Substitution by substitution: a minibinder for ZapA

The target is the cell division protein ZapA from Bacteroidota.

Target sequence: MEERSINVEVAGRAYPLTIHQAEEVNVRRAVDEINESMARFKAGFPLTDKQDLLAMAALEVTVRALNSNAARQEAEAAAALVEEIDRMLGDLRS

Starting binder: SIKIKFDDDDDDDDDLFDAKMLAETLVIFLAAESGKLSSEIIEAVEKALNAKTKKEVEEAANEALDLI

Predicted starting complex, target first:
């Protein structure tokens, strides 16, 4: 079993995670998204305390992830339909 | 699979809040990236957000992560 323990830092606090080696890239991406979002909110709202910044970042990352998931699935379906219509139109022009 | 382990030291309100935010965001991000977001995962995340201890948050989050 290729599980490993890593420590990730979120909002200045370290959290130990046990992950499969193949999952490490995505886990670190998630952590980076949270911390980058907090930094952006801190730059825009410098008097906001850390707990509020974390909640704002969690909301932004969550909404972005949900929209991206839905948009990806819809785009894949739409692209397939467009290609089918394009094939049909190509047949009419020949 | 992924497992989160929180320290069992202190369960003050700030520590619990931070654990909930990490668990919710990590699970939703990973589920969305893998295309496996489901009502079962959302229900487990809601359970984590309503938990009263870090241990309960950990358990609910890991329940969701097992579905990814």
């Amino acid at each position: 079993m290729e599980e490993r323990s890593i420590n990730v830092e979120v909002a200045g606090r370290a959290y130990p995670l046990t992950i499969h080696q193949a999952e490490e890239v995505n886990v670190r991406r998630a952590v980076d998204e949270i911390n980058e979002s907090m930094a952006r909110f801190k730059a825009g709202f410098p008097l906001t305390d850390k707990q509020d910044l974390l909640a704002m970042a969690a909301l932004e990352v969550t909404v972005r992830a949900l929209n991206s998931n839905a948009a990806r699935q819809e785009a894949e379906a739409a692209a397939a339909l467009v290609e089918e219509i394009d094939r049909m139109l190509g047949d009419l022009r020949s | 699979s992924i497992k989160i382990k929180f320290d069992d030291d202190d369960d003050d309100d700030d520590d619990l809040f931070d654990a909930k935010m990490l668990a919710e965001t990590l699970v939703i991000f990973l589920a969305a990236e893998s295309g496996k977001l489901s009502s079962e995962i959302i229900e487990a995340v809601e359970k984590a957000l309503n938990a009263k201890t870090k241990k309960e948050v950990e358990e609910a989050a890991n329940e969701a992560l097992d579905l990814i």

All structures here are computed, as is every judgment that binding rises, falls or holds steady; nothing was measured.

Round 1 tries M21P+E24F+T25A+E33S, and predicted affinity turns out far lower. In the starting binder, M21 and T25 rest on a nonpolar target patch around A58, E24 hydrogen-bonds to target T62, and E33 forms a salt bridge with target R29. The variant cannot be placed reliably. A mid-helix proline is a plausible culprit, but no substitution is isolated.

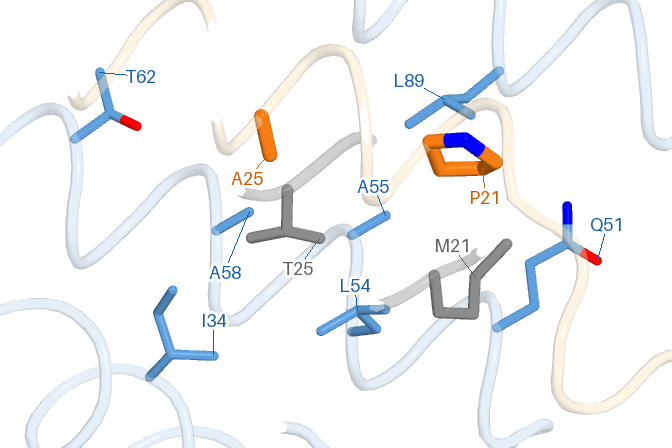
T25A and M21P near target I34, L54, A55 and A58, with old side chains gray, new ones orange and target residues blue. Throughout, dashed lines are the polar contacts of just the one model drawn; some don't hold up in repeat predictions, and the text doesn't count them.

In round 2, swapping in I2V+K3A+F17V+E33R is predicted to leave a far weaker binder, again without a trustworthy pose. Binder I2 and F17, which lie against target I19 and A55 respectively, both shrink. Arginine at binder position 33 would also face target R29, perhaps turning attraction into repulsion.

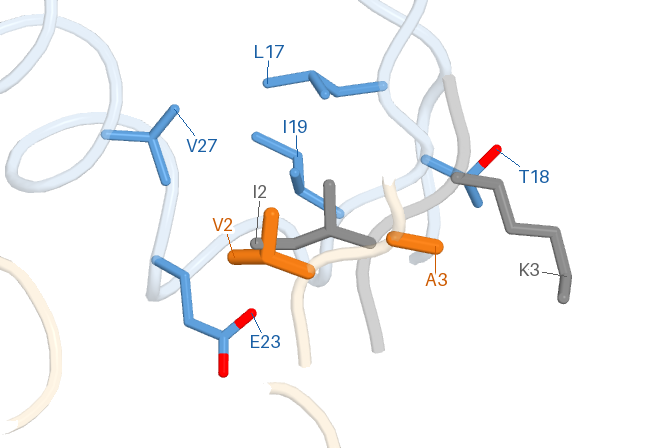
I2V and K3A beside target L17, T18, I19, E23 and V27.

Round 3 brings I2M+F17A, and the starting design is expected to remain much the better binder. Methionine keeps isoleucine's contacts with target I19, E23 and V27. Alanine, though, only grazes the target where F17 covered Q51 and A55. The missing ring is the likelier cause, although neither change is tested alone.

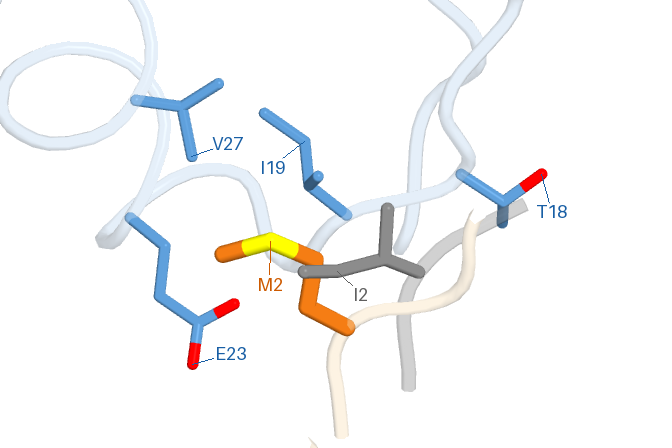
I2M against target T18, I19, E23 and V27.

Round 4 tests E33S alone, and the prediction is unfavorable. Serine, short and uncharged, gives up the salt bridge to target R29. Nearby, binder I28 loses target L66, and binder A32 loses target N69 and R72. The charge pair may help hold down this end of the helix.

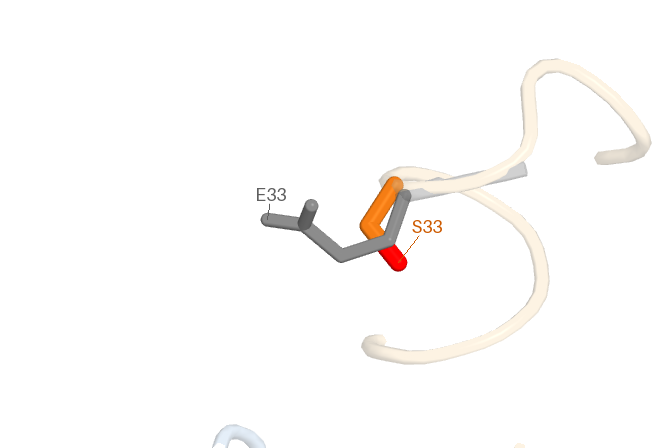
E33S, with the old binder overlaid on the new pose and no target residue near enough to show.

With F29Y in round 5, the modelled interaction keeps about the same strength. Tyrosine sits on target R29, A30 and E33 just as phenylalanine does, so the site seems to accept the extra hydroxyl without rewarding it. The starting design stays.

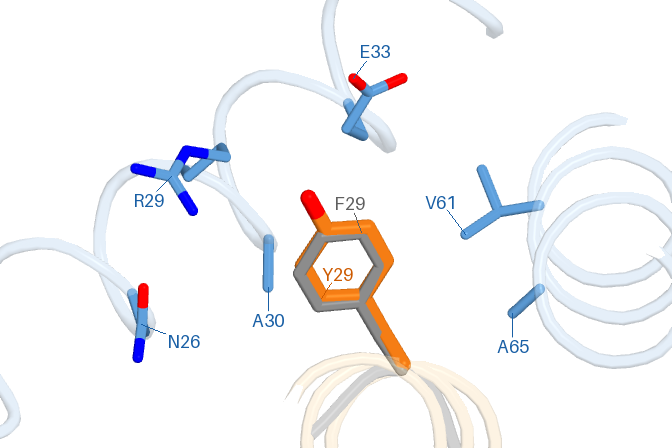
F29Y among target N26, R29, A30, E33, V61 and A65.

In round 6, the binder with D14F+L26V is predicted to underperform the start by a wide margin. Binder D14 hydrogen-bonds to target Q51, whereas phenylalanine lies against target R13 and Y15. The pose shifts, and binder D15 loses its salt bridge to R13. Position 26 makes only glancing contact either way, so the ring pulling the helix out of place is a reasonable guess.

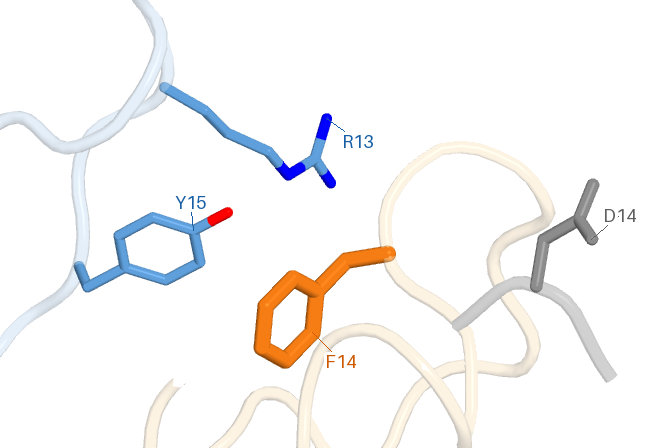
D14F beside target R13 and Y15, with the old binder overlaid on the new pose.

Round 7 makes D13L, and computed affinity is essentially unchanged, so it is not kept. The binder's aspartate only brushes target Q51, and leucine finds no lasting partner. This position apparently contributes little.

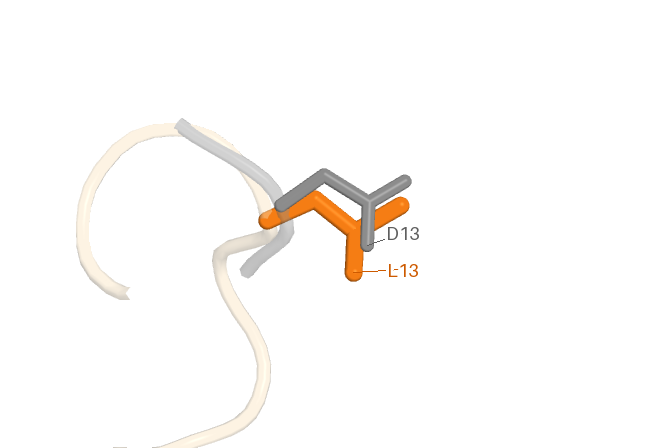
D13L, with the old binder overlaid on the new pose and no target residue in range.

Round 8 swaps in S1K+L37P, which is predicted to weaken binding. Binder S1 makes backbone hydrogen bonds to target H20 and E23; lysine keeps neither, and binder K5 loses its backbone bond to target P16. Proline 37 gains contact with target A70 and A71. Looser strand pairing could explain the loss, though either substitution may be responsible.

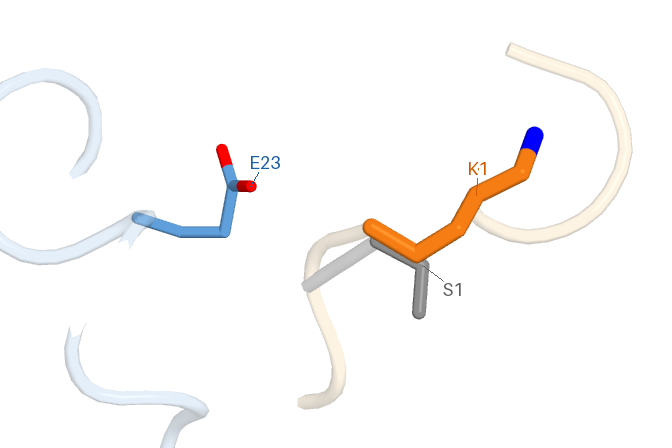
S1K near target E23, with the old binder overlaid on the new pose.

With T25A+F29Y in round 9, the starting design is roughly matched in predicted binding and stays in place. Alanine still touches target I34 and A58 but no longer reaches V61, which the binder's Y29 now contacts. The tyrosine may be covering for the smaller residue one helical turn away.

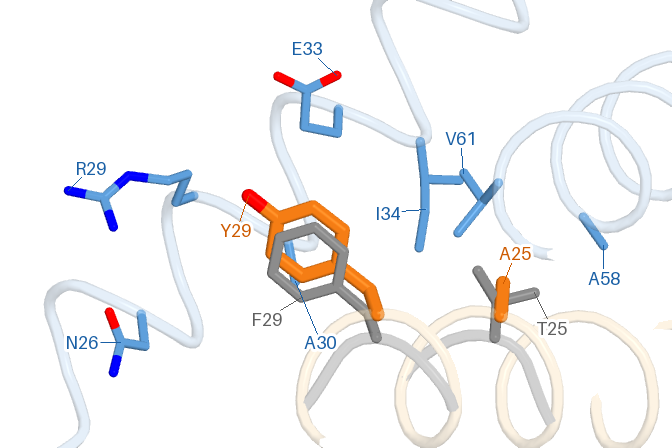
F29Y and T25A against target R29, A30, E33, I34, A58 and V61.

Round 10 pairs D15E+F29Y, and the computed effect is favorable. Glutamate keeps the salt bridge to target R13, while tyrosine adds target V61 to the ring's contacts. Since F29Y alone was neutral, the gain probably comes from D15E or the combination; a longer acid may meet the arginine more comfortably. Both are carried forward in the best design so far.

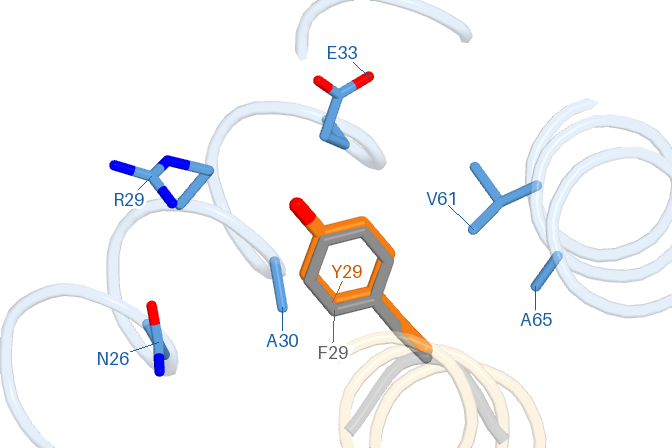
F29Y with target N26, R29, A30, E33, V61 and A65 around it.

In round 11, the M21R+E24Q variant loses a great deal of predicted strength against the best design so far. Glutamine preserves the hydrogen bond to target T62. Arginine still touches target L54 and A58 but loses A55, and it brings a charge to a nonpolar patch that suits methionine. That mismatch is the likelier problem.

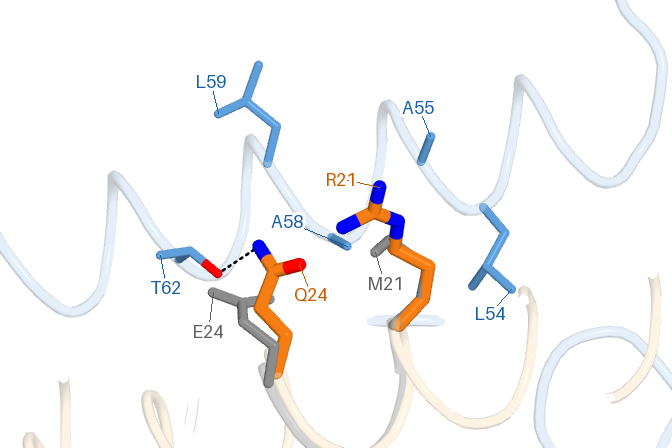
M21R and E24Q facing target L54, A55, A58, L59 and T62.

In round 12, the binder with K20R is predicted to outbind the best design so far, and it takes over. Neither lysine nor arginine holds a steady contact with the target. Binder L22 picks up target V10 while other contacts slip away, so the interface offers no clear explanation.

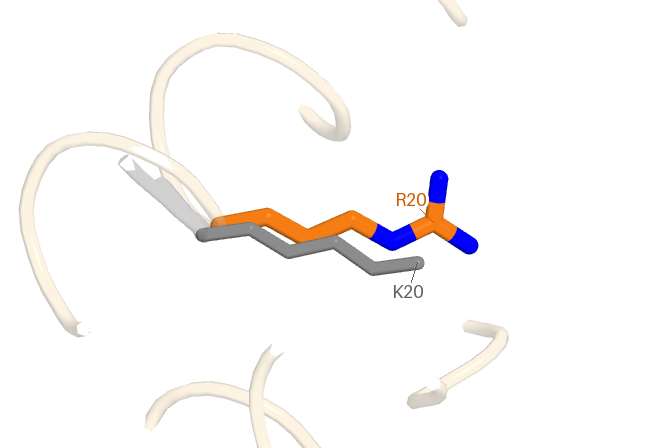
K20R, with no target residue close enough to draw.

Round 13 tries K5N+E15D, and predicted affinity comes out far lower. Asparagine keeps the backbone bond to target P16, and aspartate still pairs with target R13, though binder D18 loses a hydrogen bond to target Q51. These small changes hardly account for the drop, but undoing D15E is a suspect given round 10.

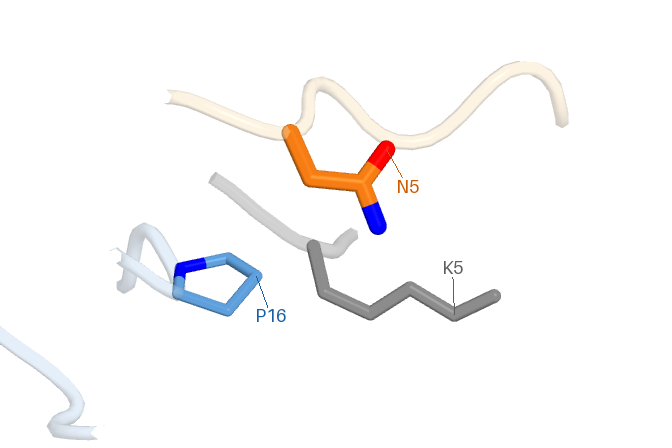
K5N next to target P16.

In round 14, swapping in E46K is expected to leave an equally good binder, or nearly so, and it is not adopted. The position lies on the binder's second helix and has no stable target contact with either charge.

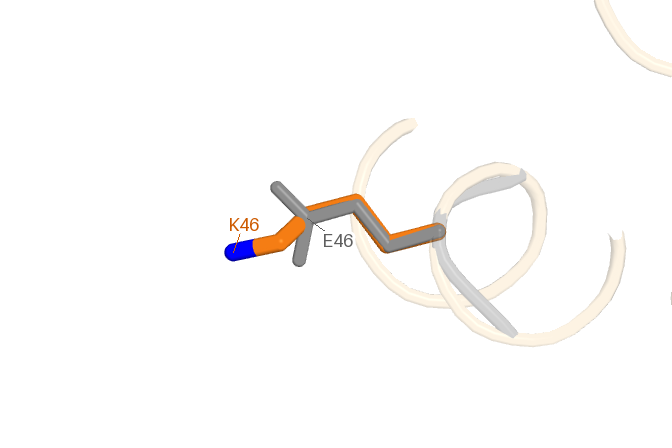
E46K, with no target residue nearby to show.

Round 15 introduces D7P+D10G+V27T+V45A, and the best design so far is outperformed in the prediction. Of the four, only proline gains a steady contact, settling against target P16 just past the binder's strand. It may also stiffen the loop. Along the helix, binder M21, E24 and I28 regain packing against the target. No single substitution can be credited, and all four are carried forward.

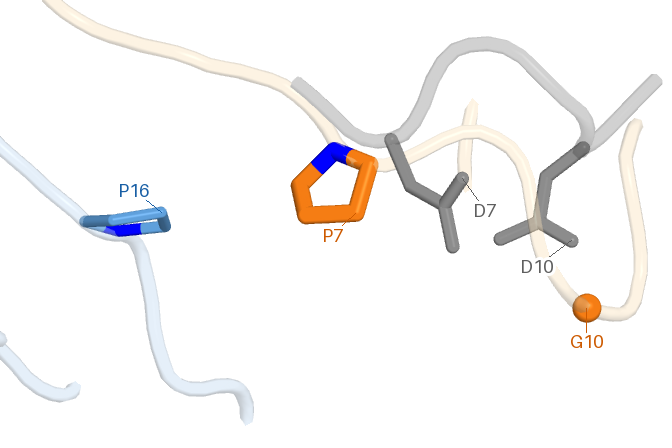
D7P and D10G near target P16.

Round 16 tests T25A+L30I, and the prediction is strongly unfavorable. Alanine again loses target V61, while isoleucine keeps target V27 but drops N26. T25A was tolerated beside Y29 in round 9, so suspicion falls on L30I or the pairing. Isoleucine branches closer to the backbone than leucine and may fit this spot poorly.

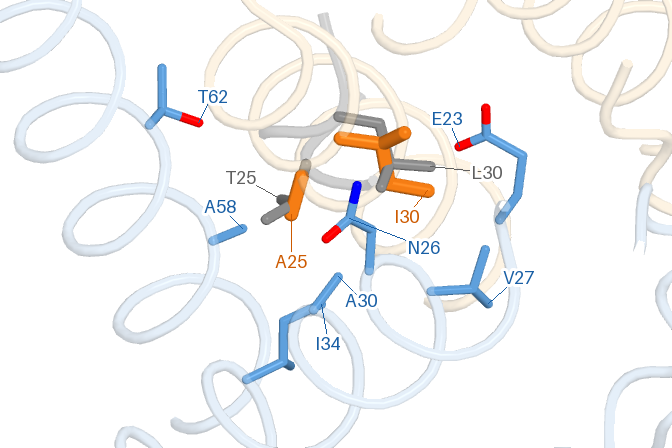
T25A and L30I facing target N26, V27, A30, I34 and A58.

With K5N+F6I+E24P+A64G in round 17, the modelled interaction holds roughly the strength of the best design so far, which stays. Asparagine keeps the backbone bond to target P16, isoleucine replaces phenylalanine on target Y15, and position 64 has no steady contact. Proline abandons target T62, suggesting that this hydrogen bond is dispensable. The result also points toward position 21 in round 11 and E15D in round 13.

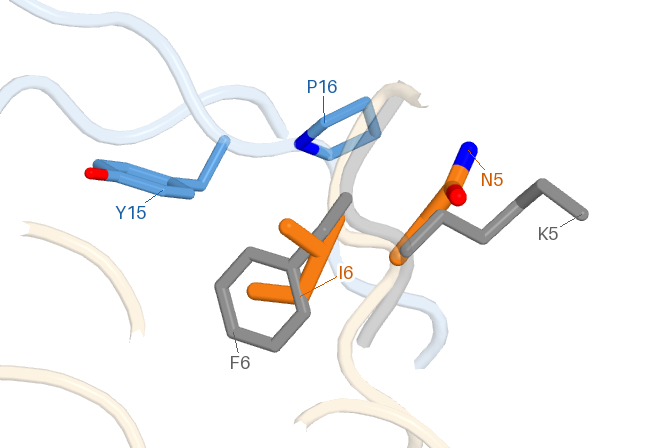
K5N and F6I beside target Y15 and P16.

In round 18, the binder with K3T is predicted to roughly match the best design so far, and it is not kept. Threonine makes the same backbone hydrogen bond to target T18 as lysine, which probably explains why the side chain matters little.

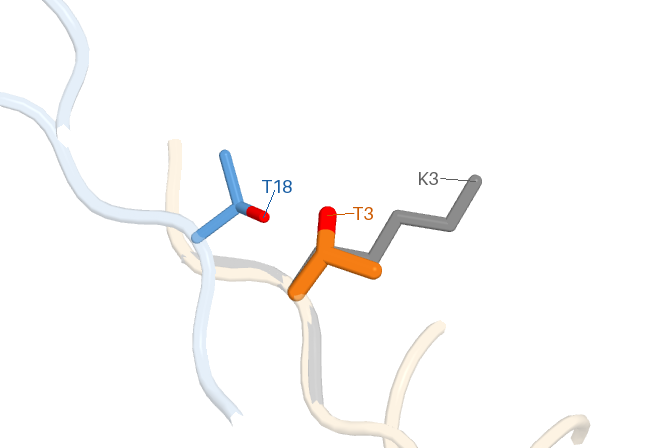
K3T alongside target T18.

The best design overall comes from round 15. It carries D7P+D10G+D15E+K20R+V27T+F29Y+V45A and is predicted to bind far better than the start, with a confidently modelled interface.

Final binder: SIKIKFPDDGDDDDELFDARMLAETLTIYLAAESGKLSSEIIEAAEKALNAKTKKEVEEAANEALDLI

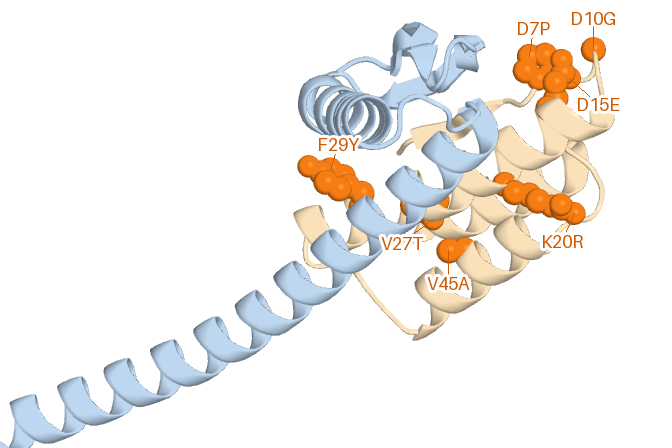
The final complex, with the target pale blue, the binder pale orange and side chains that differ from the start as orange spheres.

For ZapA, the predictions favor a short strand paired with the target's own, plus a helix lying across the target's helices. On the binder's strand, K3 and K5 bond through their backbones and tolerate threonine and asparagine. Nonpolar I2 and I4 cover target I19 and L17, followed by phenylalanine or isoleucine at 6 on target Y15 and proline at 7 on target P16.

Along the binder's helix, the predictions favor D14 for target Q51, acids at 15 and 18 for target R13 (preferably glutamate at 15), and E33 for target R29. The packing comes from binder F17, M21, L22, T25, I28, an aromatic ring at 29 and L30. Binder positions 13, 24 and 46 look more forgiving.

The clearest thing to avoid is removing the acid at binder position 33, which lowers predicted binding on its own. Evidence from combined substitutions also argues against proline or arginine at 21, a smaller residue at 17, phenylalanine at 14, isoleucine at 30, and changes that loosen the strand pairing.